# Side-chain swaps in a minibinder against a Thalassotalea phosphate-binding protein

An arginine on a loop between helices marked the site on this target, the phosphate ABC transporter substrate-binding protein from Thalassotalea.

Target sequence, possibly a single domain: MRNVKGLLILVLWLFAPLSWGQEDMVVVMSKGTPIQTLSKSEVIDIFMGKYTAFPNGELAIAVELSGEPEIRQLFYKKLINRSLASVNAYWARLKFSGRKRSVVDQDSVGEVIAYLEKNPLAIGYIPISSLNDSLKVVYRLNE

Starting minibinder, 65 residues: SELQEILERAEAGDMSEEEVQAAFARAEEIYQESKGLSTEEHILFYNAMISLHEYEGELEARAAQ

Co-folded model of the target and the binder:
Amino acid sequence: MRNVKGLLILVLWLFAPLSWGQEDMVVVMSKGTPIQTLSKSEVIDIFMGKYTAFPNGELAIAVELSGEPEIRQLFYKKLINRSLASVNAYWARLKFSGRKRSVVDQDSVGEVIAYLEKNPLAIGYIPISSLNDSLKVVYRLNE
Amino acid sequence: SELQEILERAEAGDMSEEEVQAAFARAEEIYQESKGLSTEEHILFYNAMISLHEYEGELEARAAQ
């Protein structure tokens, strides 16, 4: 008699990790920032707009998680419901038309955090599990 | 809304090159006139812009063939 129970347990393990891959995203700045919270519209304008100023008039330094495409894709999917490919094409066409996006590219979550710690007007996105006590959450994407 | 119509036309691909440029100009005008776009309207603006840019790229590719 074949061990059907063992096969079912294996199949459940294969599918369970996929369900746990989704994680809340947070938009963060250094705790030293004068910014308290941002609306979704303000976050969208900073990461998608031609004009990236905080409500207090200071210019934002948007930090792009270029080296983590899966996290970046989740961010833009939650932010404006668009694929990473669509967002990349959008920026490529704007850059070609002479409009520049002022962003800082970082290869990893750790590099994003290090940059934010040094730059109080820098703003980035990370999974909530990567949050530490040097950072302030200015917007939570699943709200 | 007008942004929704622009988005839908861009996704359907039922615009001439002239209509695409007019839609870009109109979407930018709506954004600049706004003093209080709702969050949903903000998302719609950027989605319309993304779809217009994608369609413009498709028109350019067709013209190159």
């Amino acid at each position: 008699m074949r061990n059907v129970k063992g096969l079912l347990i294996l199949v459940l393990w294969l599918f369970a990790p996929l369900s746990w891959g989704q994680e809340d995203m947070v938009v963060v700045m250094s705790k030293g920032t004068p910014i308290q919270t941002l609306s979704k519209s303000e976050v969208i304008d900073i990461f998608m707009g031609k004009y990236t100023a905080f409500p207090n008039g200071e210019l934002a330094i948007a930090v792009e998680l270029s080296g983590e495409p899966e996290i970046r894709q989740l961010f833009y999917k939650k932010l404006i419901n668009r694929s990473l490919a669509s967002v990349n094409a959008y920026w490529a066409r704007l850059k070609f038309s002479g409009r520049k996006r002022s962003v800082v590219d970082q290869d990893s979550v750790g590099e994003v955090i290090a940059y934010l710690e040094k730059n109080p007007l820098a703003i980035g996105y990370i999974p909530i599990s990567s949050l530490n006590d040097s950072l302030k959450v200015v917007y939570r994407l699943n709200e | 809304s007008e942004l929704q119509e622009i988005l839908e036309r861009a996704e359907a691909g039922d615009m001439s090159e002239e209509e695409v440029q007019a839609a870009f100009a109109r979407a930018e005008e709506i954004y600049q006139e706004s003093k209080g776009l709702s969050t949903e309207e903000h998302i719609l603006f950027y989605n319309a812009m993304i779809s217009l840019h994608e369609y413009e790229g498709e028109l350019e590719a067709r013209a190159a063939q």

Structures and outcomes were computed rather than measured, with each swap judged by how its predicted interface scored.

That arginine, target Arg82, lay among Ile44, Met48, Ile80 and Tyr90, with Asp45 and Lys50 toward one end of the site and Arg93 toward the other. The binder laid its third helix along this surface, with support from its second. Each mutant was made from the parent, meaning the best design up to that point.

## E28I

E28I, in the second helix, was far inferior to the parent by the score. Binder Glu28 had formed a salt bridge with target Lys50, which isoleucine cannot do. The lost charge pair may have been responsible, but the mutant could not be placed reliably on the target.

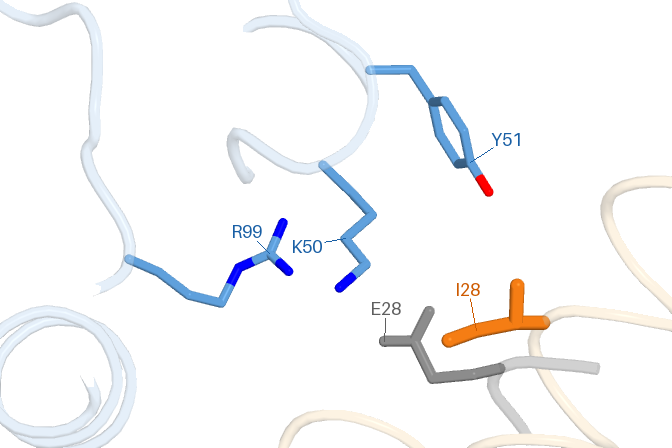
E28I near target Lys50, Tyr51 and Arg99, with the old side chain gray, the new one orange and target residues blue. Only one of the repeated predictions is pictured each time, with dashes for its possible hydrogen bonds; only those that persist from model to model count as bonds in the text.

## E54P

The third-helix swap E54P also scored as far inferior. Binder Glu54 had paired with target Arg82 and hydrogen-bonded to Ser86, whereas the mutant had no dependable binding mode. Proline lacks a backbone amide hydrogen, so a disrupted helix could explain this apart from any lost contact.

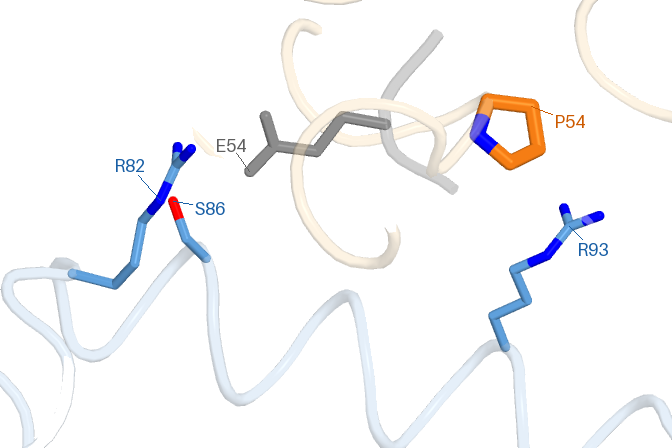
E54P beside target Arg82, Ser86 and Arg93.

## E28R, H42L and Y46R

Together, E28R, H42L and Y46R were much inferior by the score. In the parent, His42 and Tyr46 both hydrogen-bonded to target Asp45, and Tyr46 rested on target Ile44, Met48 and Gly49. Leucine cannot make that bond, and the arginines would bring positive charge toward target Lys50 and a nonpolar patch. No trustworthy complex emerged, and the effects could not be separated.

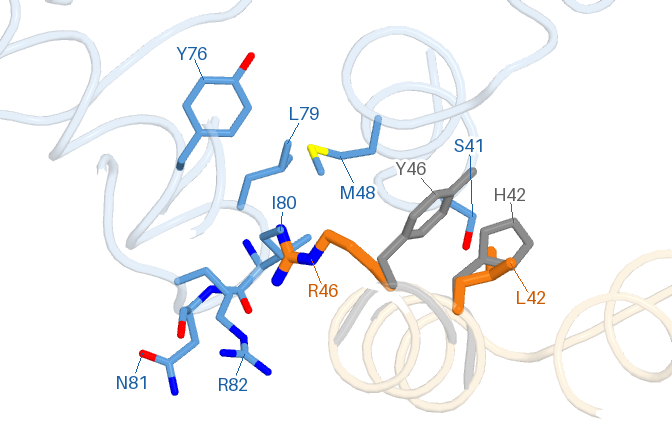
Y46R and H42L laid onto the parent's pose, with target residues including Ser41, Met48 and Ile80.

## Y46L

Y46L scored level with the parent, which was kept. Binder Leu46 touched target Met48 and Tyr90, giving up the tyrosine's bond to Asp45. The binder shifted, losing contacts with target Lys40, Ser41 and Asp45 while its Phe24 and Glu28 reached target Arg93. The new contacts may have offset the losses.

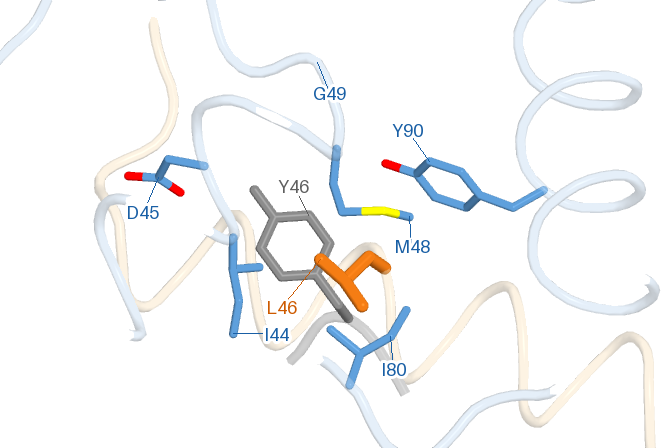
Y46L among target Ile44, Asp45, Met48 and Tyr90.

## Y46F

By the score, Y46F was about equal to the parent, and it was not adopted. Binder Phe46 still lay against target Ile44 and Met48 and now met Lys50, but had no hydroxyl for Asp45. This suggested that nonpolar packing mattered more here than the hydrogen bond.

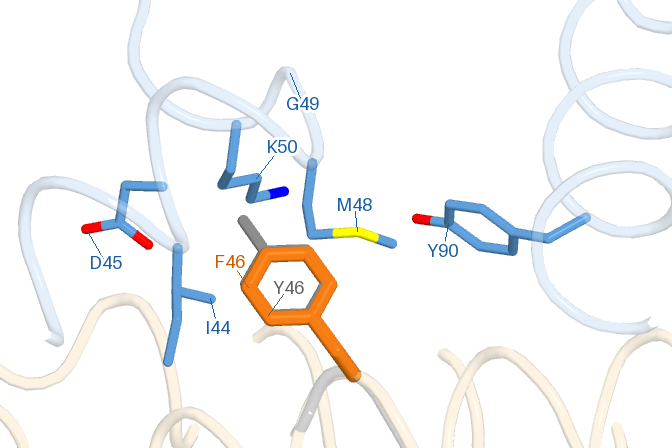
Y46F with target Ile44, Asp45, Met48 and Lys50.

## E56V

E56V left the score essentially unchanged, so the parent stayed. Binder Glu56, late in the third helix, had made a salt bridge with target Arg93, and valine leaned against the same residue instead. Arginine's long hydrocarbon stem can accept such a contact, which perhaps made up for the charge pair.

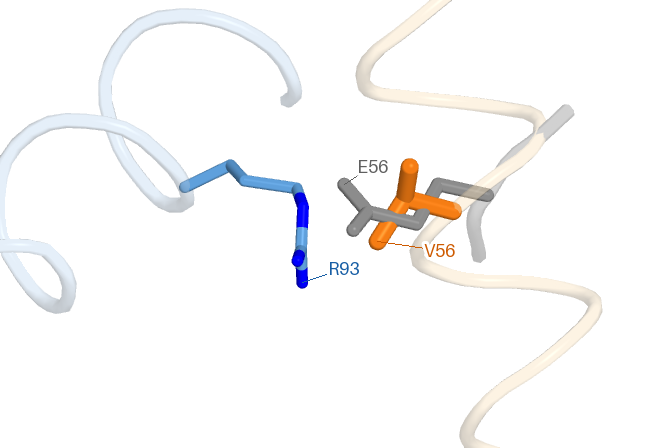
E56V next to target Arg93.

## E11V, L37F and N47D

The mutant carrying E11V, L37F and N47D was far inferior by the score. Binder Glu11, in the first helix, had only grazed target Arg82, and binder Leu37, in a loop, had only grazed target Ser41. Binder Asn47 had been closely bonded to the target's Ile80 backbone and Arg82. That made N47D the likeliest cause, though this mutant neither isolated it nor gave a reliable structure.

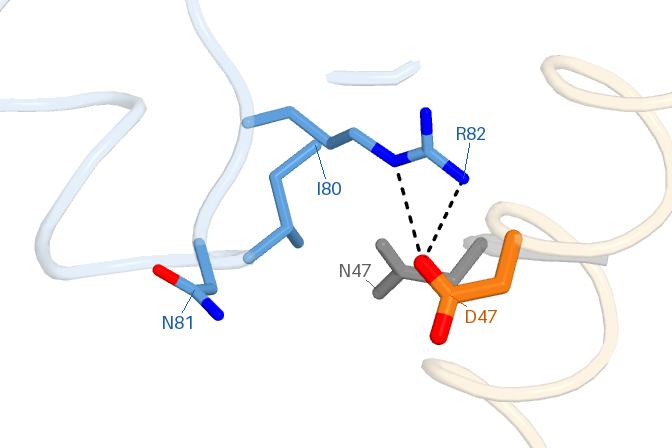
N47D by target Ile80, Asn81 and Arg82.

## H53F

H53F proved inferior by the score. Like the histidine, binder Phe53 sat against target Tyr90 and Arg93, but its backbone no longer hydrogen-bonded to Arg93. Binder Ile43 also lost touch with target Ile80. The larger ring may have disturbed the seating of the third helix.

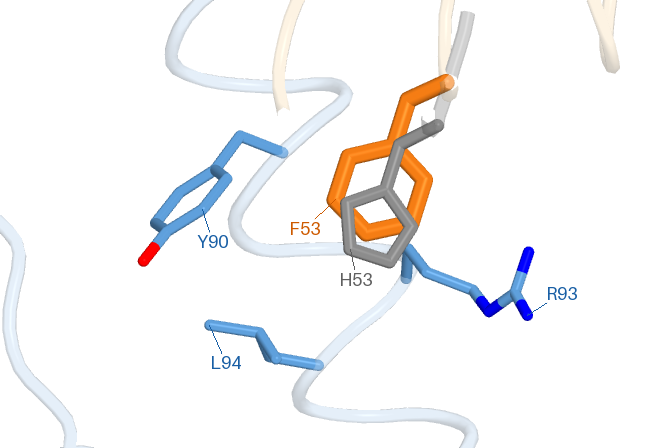
H53F with target Tyr90, Arg93 and Leu94.

## N47D

On its own, N47D was inferior by a wide margin, and its placement on the target was uncertain. Binder Asn47 had packed against target Arg82, bonded to it through both side chain and backbone, and bonded to the backbone of target Ile80. Aspartate might seem a good partner for arginine, but it cannot donate a hydrogen bond to a backbone carbonyl. The asparagine's donor group was probably what this loop needed.

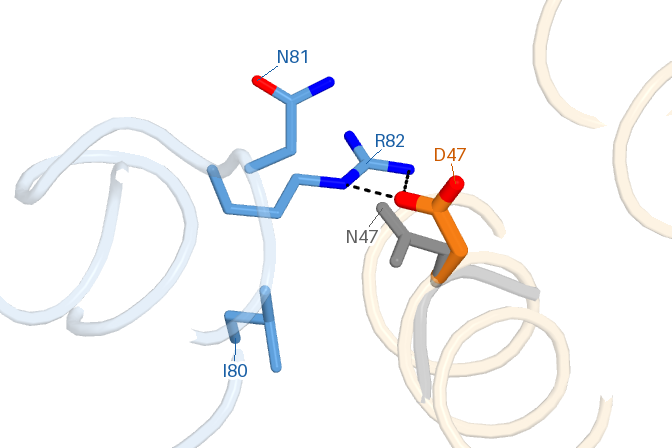
N47D alongside target Ile80, Asn81 and Arg82.

## L7D, Y31F and Y46F

Combining L7D, Y31F and Y46F gave a far inferior score and no convincing complex. Both binder tyrosines lost the hydroxyls that had bonded to target Asp45. Binder Leu7 had scarcely reached target Arg82, but a charge there could unsettle the binder's own helix packing. Since Y46F alone was tolerated, the cause probably lay in the other swaps or the combination.

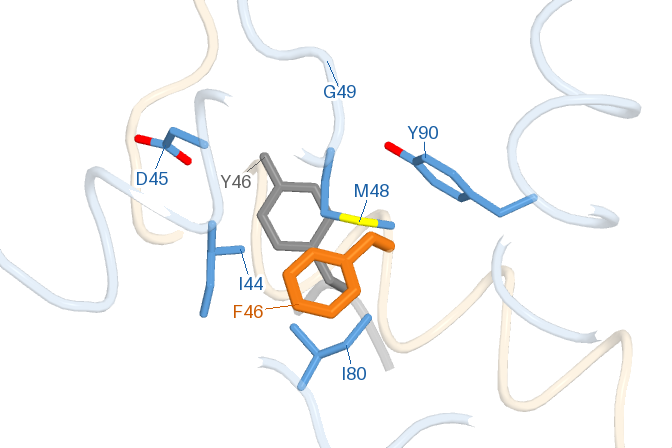
Y46F near target Ile44, Asp45, Met48 and Ile80.

## S51H

S51H was inferior to the parent by the score. Binder His51 hydrogen-bonded to target Arg82 as the serine had, and added packing against it, but binder Asn47 lost its bond to the target's Ile80 backbone. The extra bulk, one helical turn from Asn47, seemed to displace a more valuable interaction.

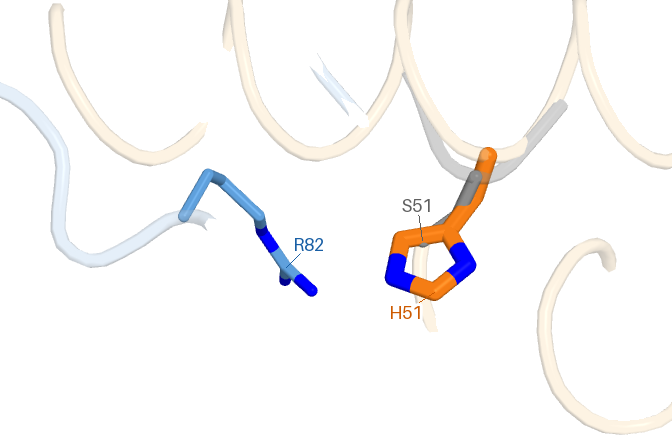
S51H beside target Arg82.

## H42F, M49I and I50Q

The score rated H42F, M49I and I50Q, made together, as inferior. Binder Phe42 left target Ser41 and Asp45 for Met48 and Lys50. Binder Ile49 lay against target Tyr90 and Arg93, where methionine had only brushed Tyr90. Binder Gln50 kept the isoleucine's neighbors and added a hydrogen bond to target Ser86. The binder moved, however, breaking the bonds from its Tyr46 to target Asp45 and from its Asn47 to target Ile80. The added packing apparently did not repay these losses.

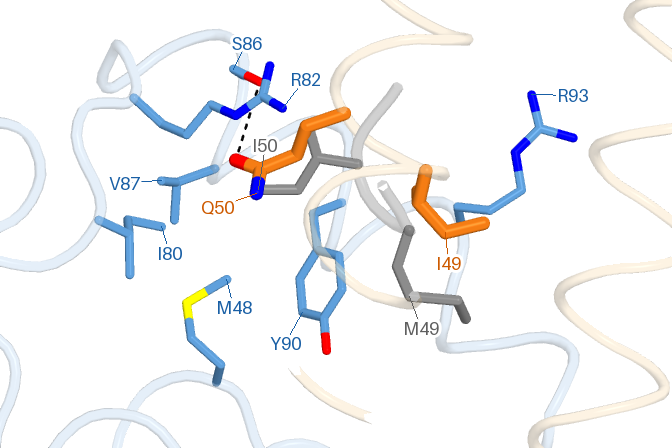
I50Q and M49I among target Arg82, Ser86, Tyr90 and Arg93.

## E54L

E54L was superior by the score and became the new parent. Binder Leu54 gave up the salt bridge to target Arg82 and the hydrogen bond to Ser86, settling against target Ser86 and Ala89 instead. Leucine favors helices and can cover small side chains like these, which may explain the gain. It also suggested that E54P had suffered from proline itself more than from the missing glutamate.

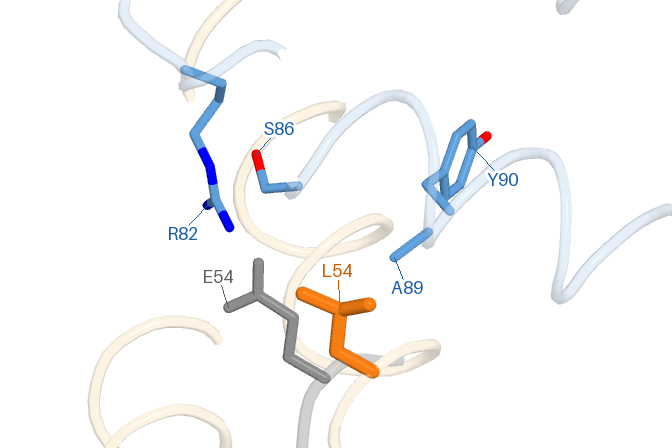
E54L with target Arg82, Ser86, Ala89 and Tyr90.

## L7S, L54Y and E56R

Against the Leu54 parent, the mutant with L7S, L54Y and E56R scored as far inferior. Neither Ser7 nor Tyr54 of the binder held a consistent contact, and binder Arg56 put a positive charge near target Arg93 in place of a salt bridge. Binder Asn47, Ser51 and His53 lost hydrogen bonds to target Ile80, Arg82 and Arg93, respectively, although binder Thr39 gained one to target Ser41. Repulsion and the lost leucine packing were both plausible causes.

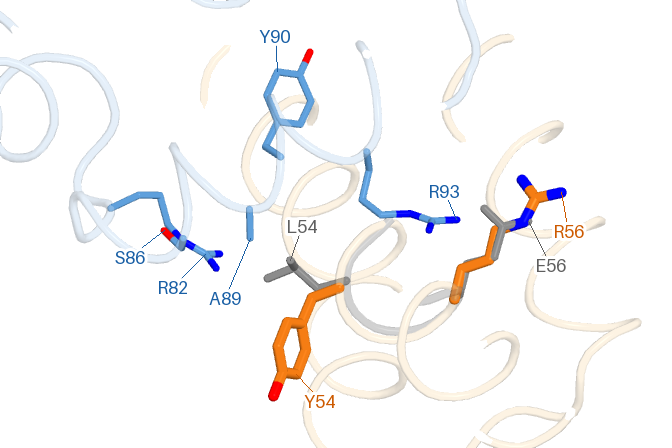
L54Y and E56R near target Ser86, Ala89 and Arg93.

## E28D, Q32P and E56D

E28D, Q32P and E56D produced a greatly inferior score, with no reliable placement of the binder. The aspartates kept their negative charge but had less reach toward target Lys50 and Arg93. Binder Gln32 had hardly met target Lys50, yet proline there could distort the second helix. Shortened salt bridges, a damaged helix or both might have been responsible.

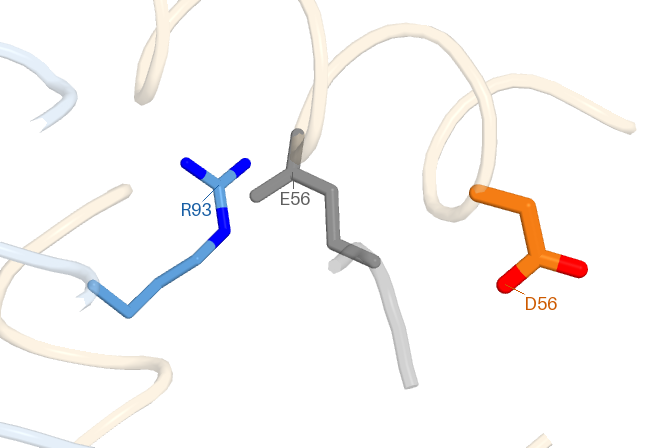
E56D laid onto the parent's pose, beside target Arg93.

## I50R

By the score, I50R was far inferior. Binder Ile50 had nestled among target Met48, Arg82, Ser86 and Tyr90 at the center of the interface. Arginine would probably crowd this space and bring like charge toward target Arg82, though the predicted complex was too uncertain to confirm it.

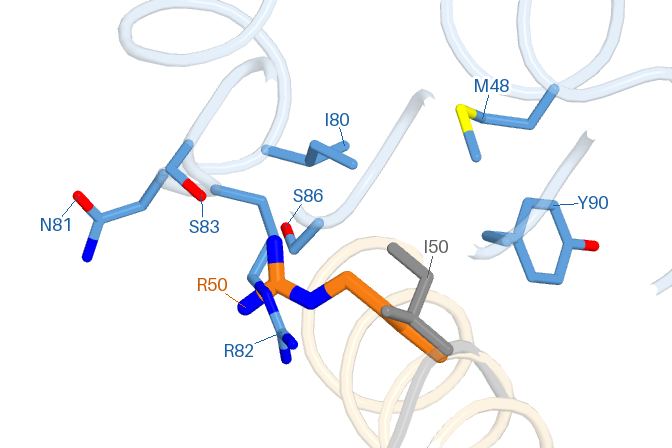
I50R laid onto the parent's pose, among target Met48, Arg82, Ser86 and Tyr90.

## Y31K, Q32S and H42N

The mutant with Y31K, Q32S and H42N was far superior by the score, and all three swaps were kept. Binder Tyr31 had hydrogen-bonded to target Asp45 and rested on Lys50, while its replacement, Lys31, formed a salt bridge with Asp45. Binder Asn42 retained the histidine's bond to target Asp45 and added bonds to the side chain and backbone of target Ser41. Binder Tyr46 gained packing against target Asp45, and binder Ser32 made no lasting contact. A better polar match around target Ser41 and Asp45 was the likely reason, but no swap was tested alone.

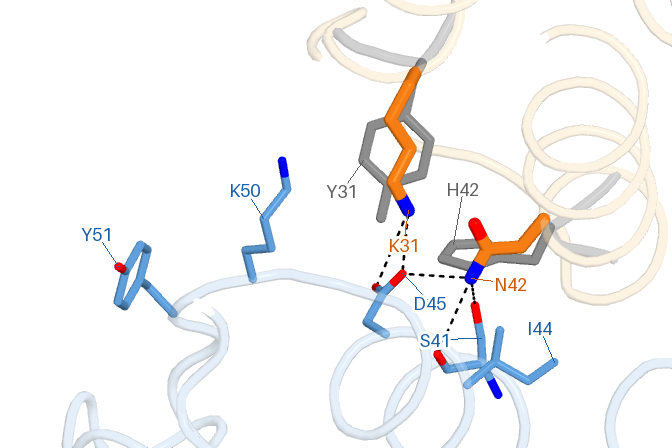
H42N and Y31K with target Ser41, Ile44, Asp45 and Lys50.

## The design with Y31K, Q32S, H42N and E54L

The best design carried Y31K, Q32S, H42N and E54L. It was far superior to the starting design by the score, and its interface was predicted with confidence.

Final sequence: SELQEILERAEAGDMSEEEVQAAFARAEEIKSESKGLSTEENILFYNAMISLHLYEGELEARAAQ

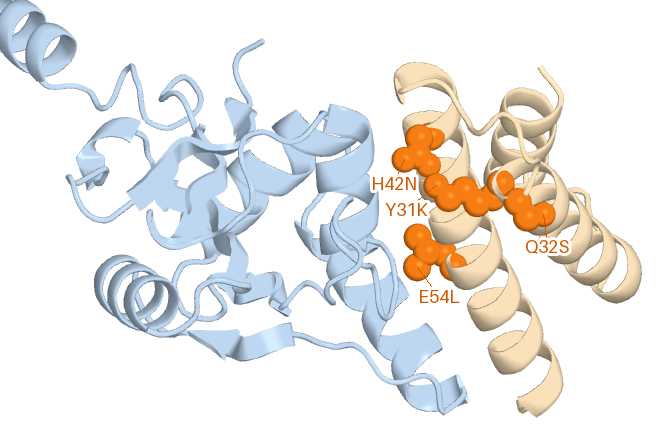
The whole final complex, with the target pale blue, the binder pale orange and the side chains changed from the start as orange spheres.

## What the target wanted from a binder

The predictions favored an interface centered on the binder's third helix. Asn47 supplied an amide for the target's Ile80 backbone and Arg82, with a small Ser51 beside it. Nonpolar Ile50 filled the space between target Met48 and Tyr90, and leucine was preferred to glutamate at binder position 54, over target Ser86. Binder position 46 accepted tyrosine, phenylalanine or, with a shifted pose, leucine.

At the edges, the predictions favored binder Lys31 and Asn42, introduced together with Ser32, facing target Asp45 and Ser41. They also favored keeping binder Glu28 and His53, while binder position 56 took glutamate or valine against target Arg93.

The swaps to avoid, on these predictions, were aspartate at binder position 47, arginine at 50, isoleucine at 28, bulkier rings at 51 or 53, and proline within a helix. Positive charge facing target Arg93 was also suspect, though it was tested only in combination.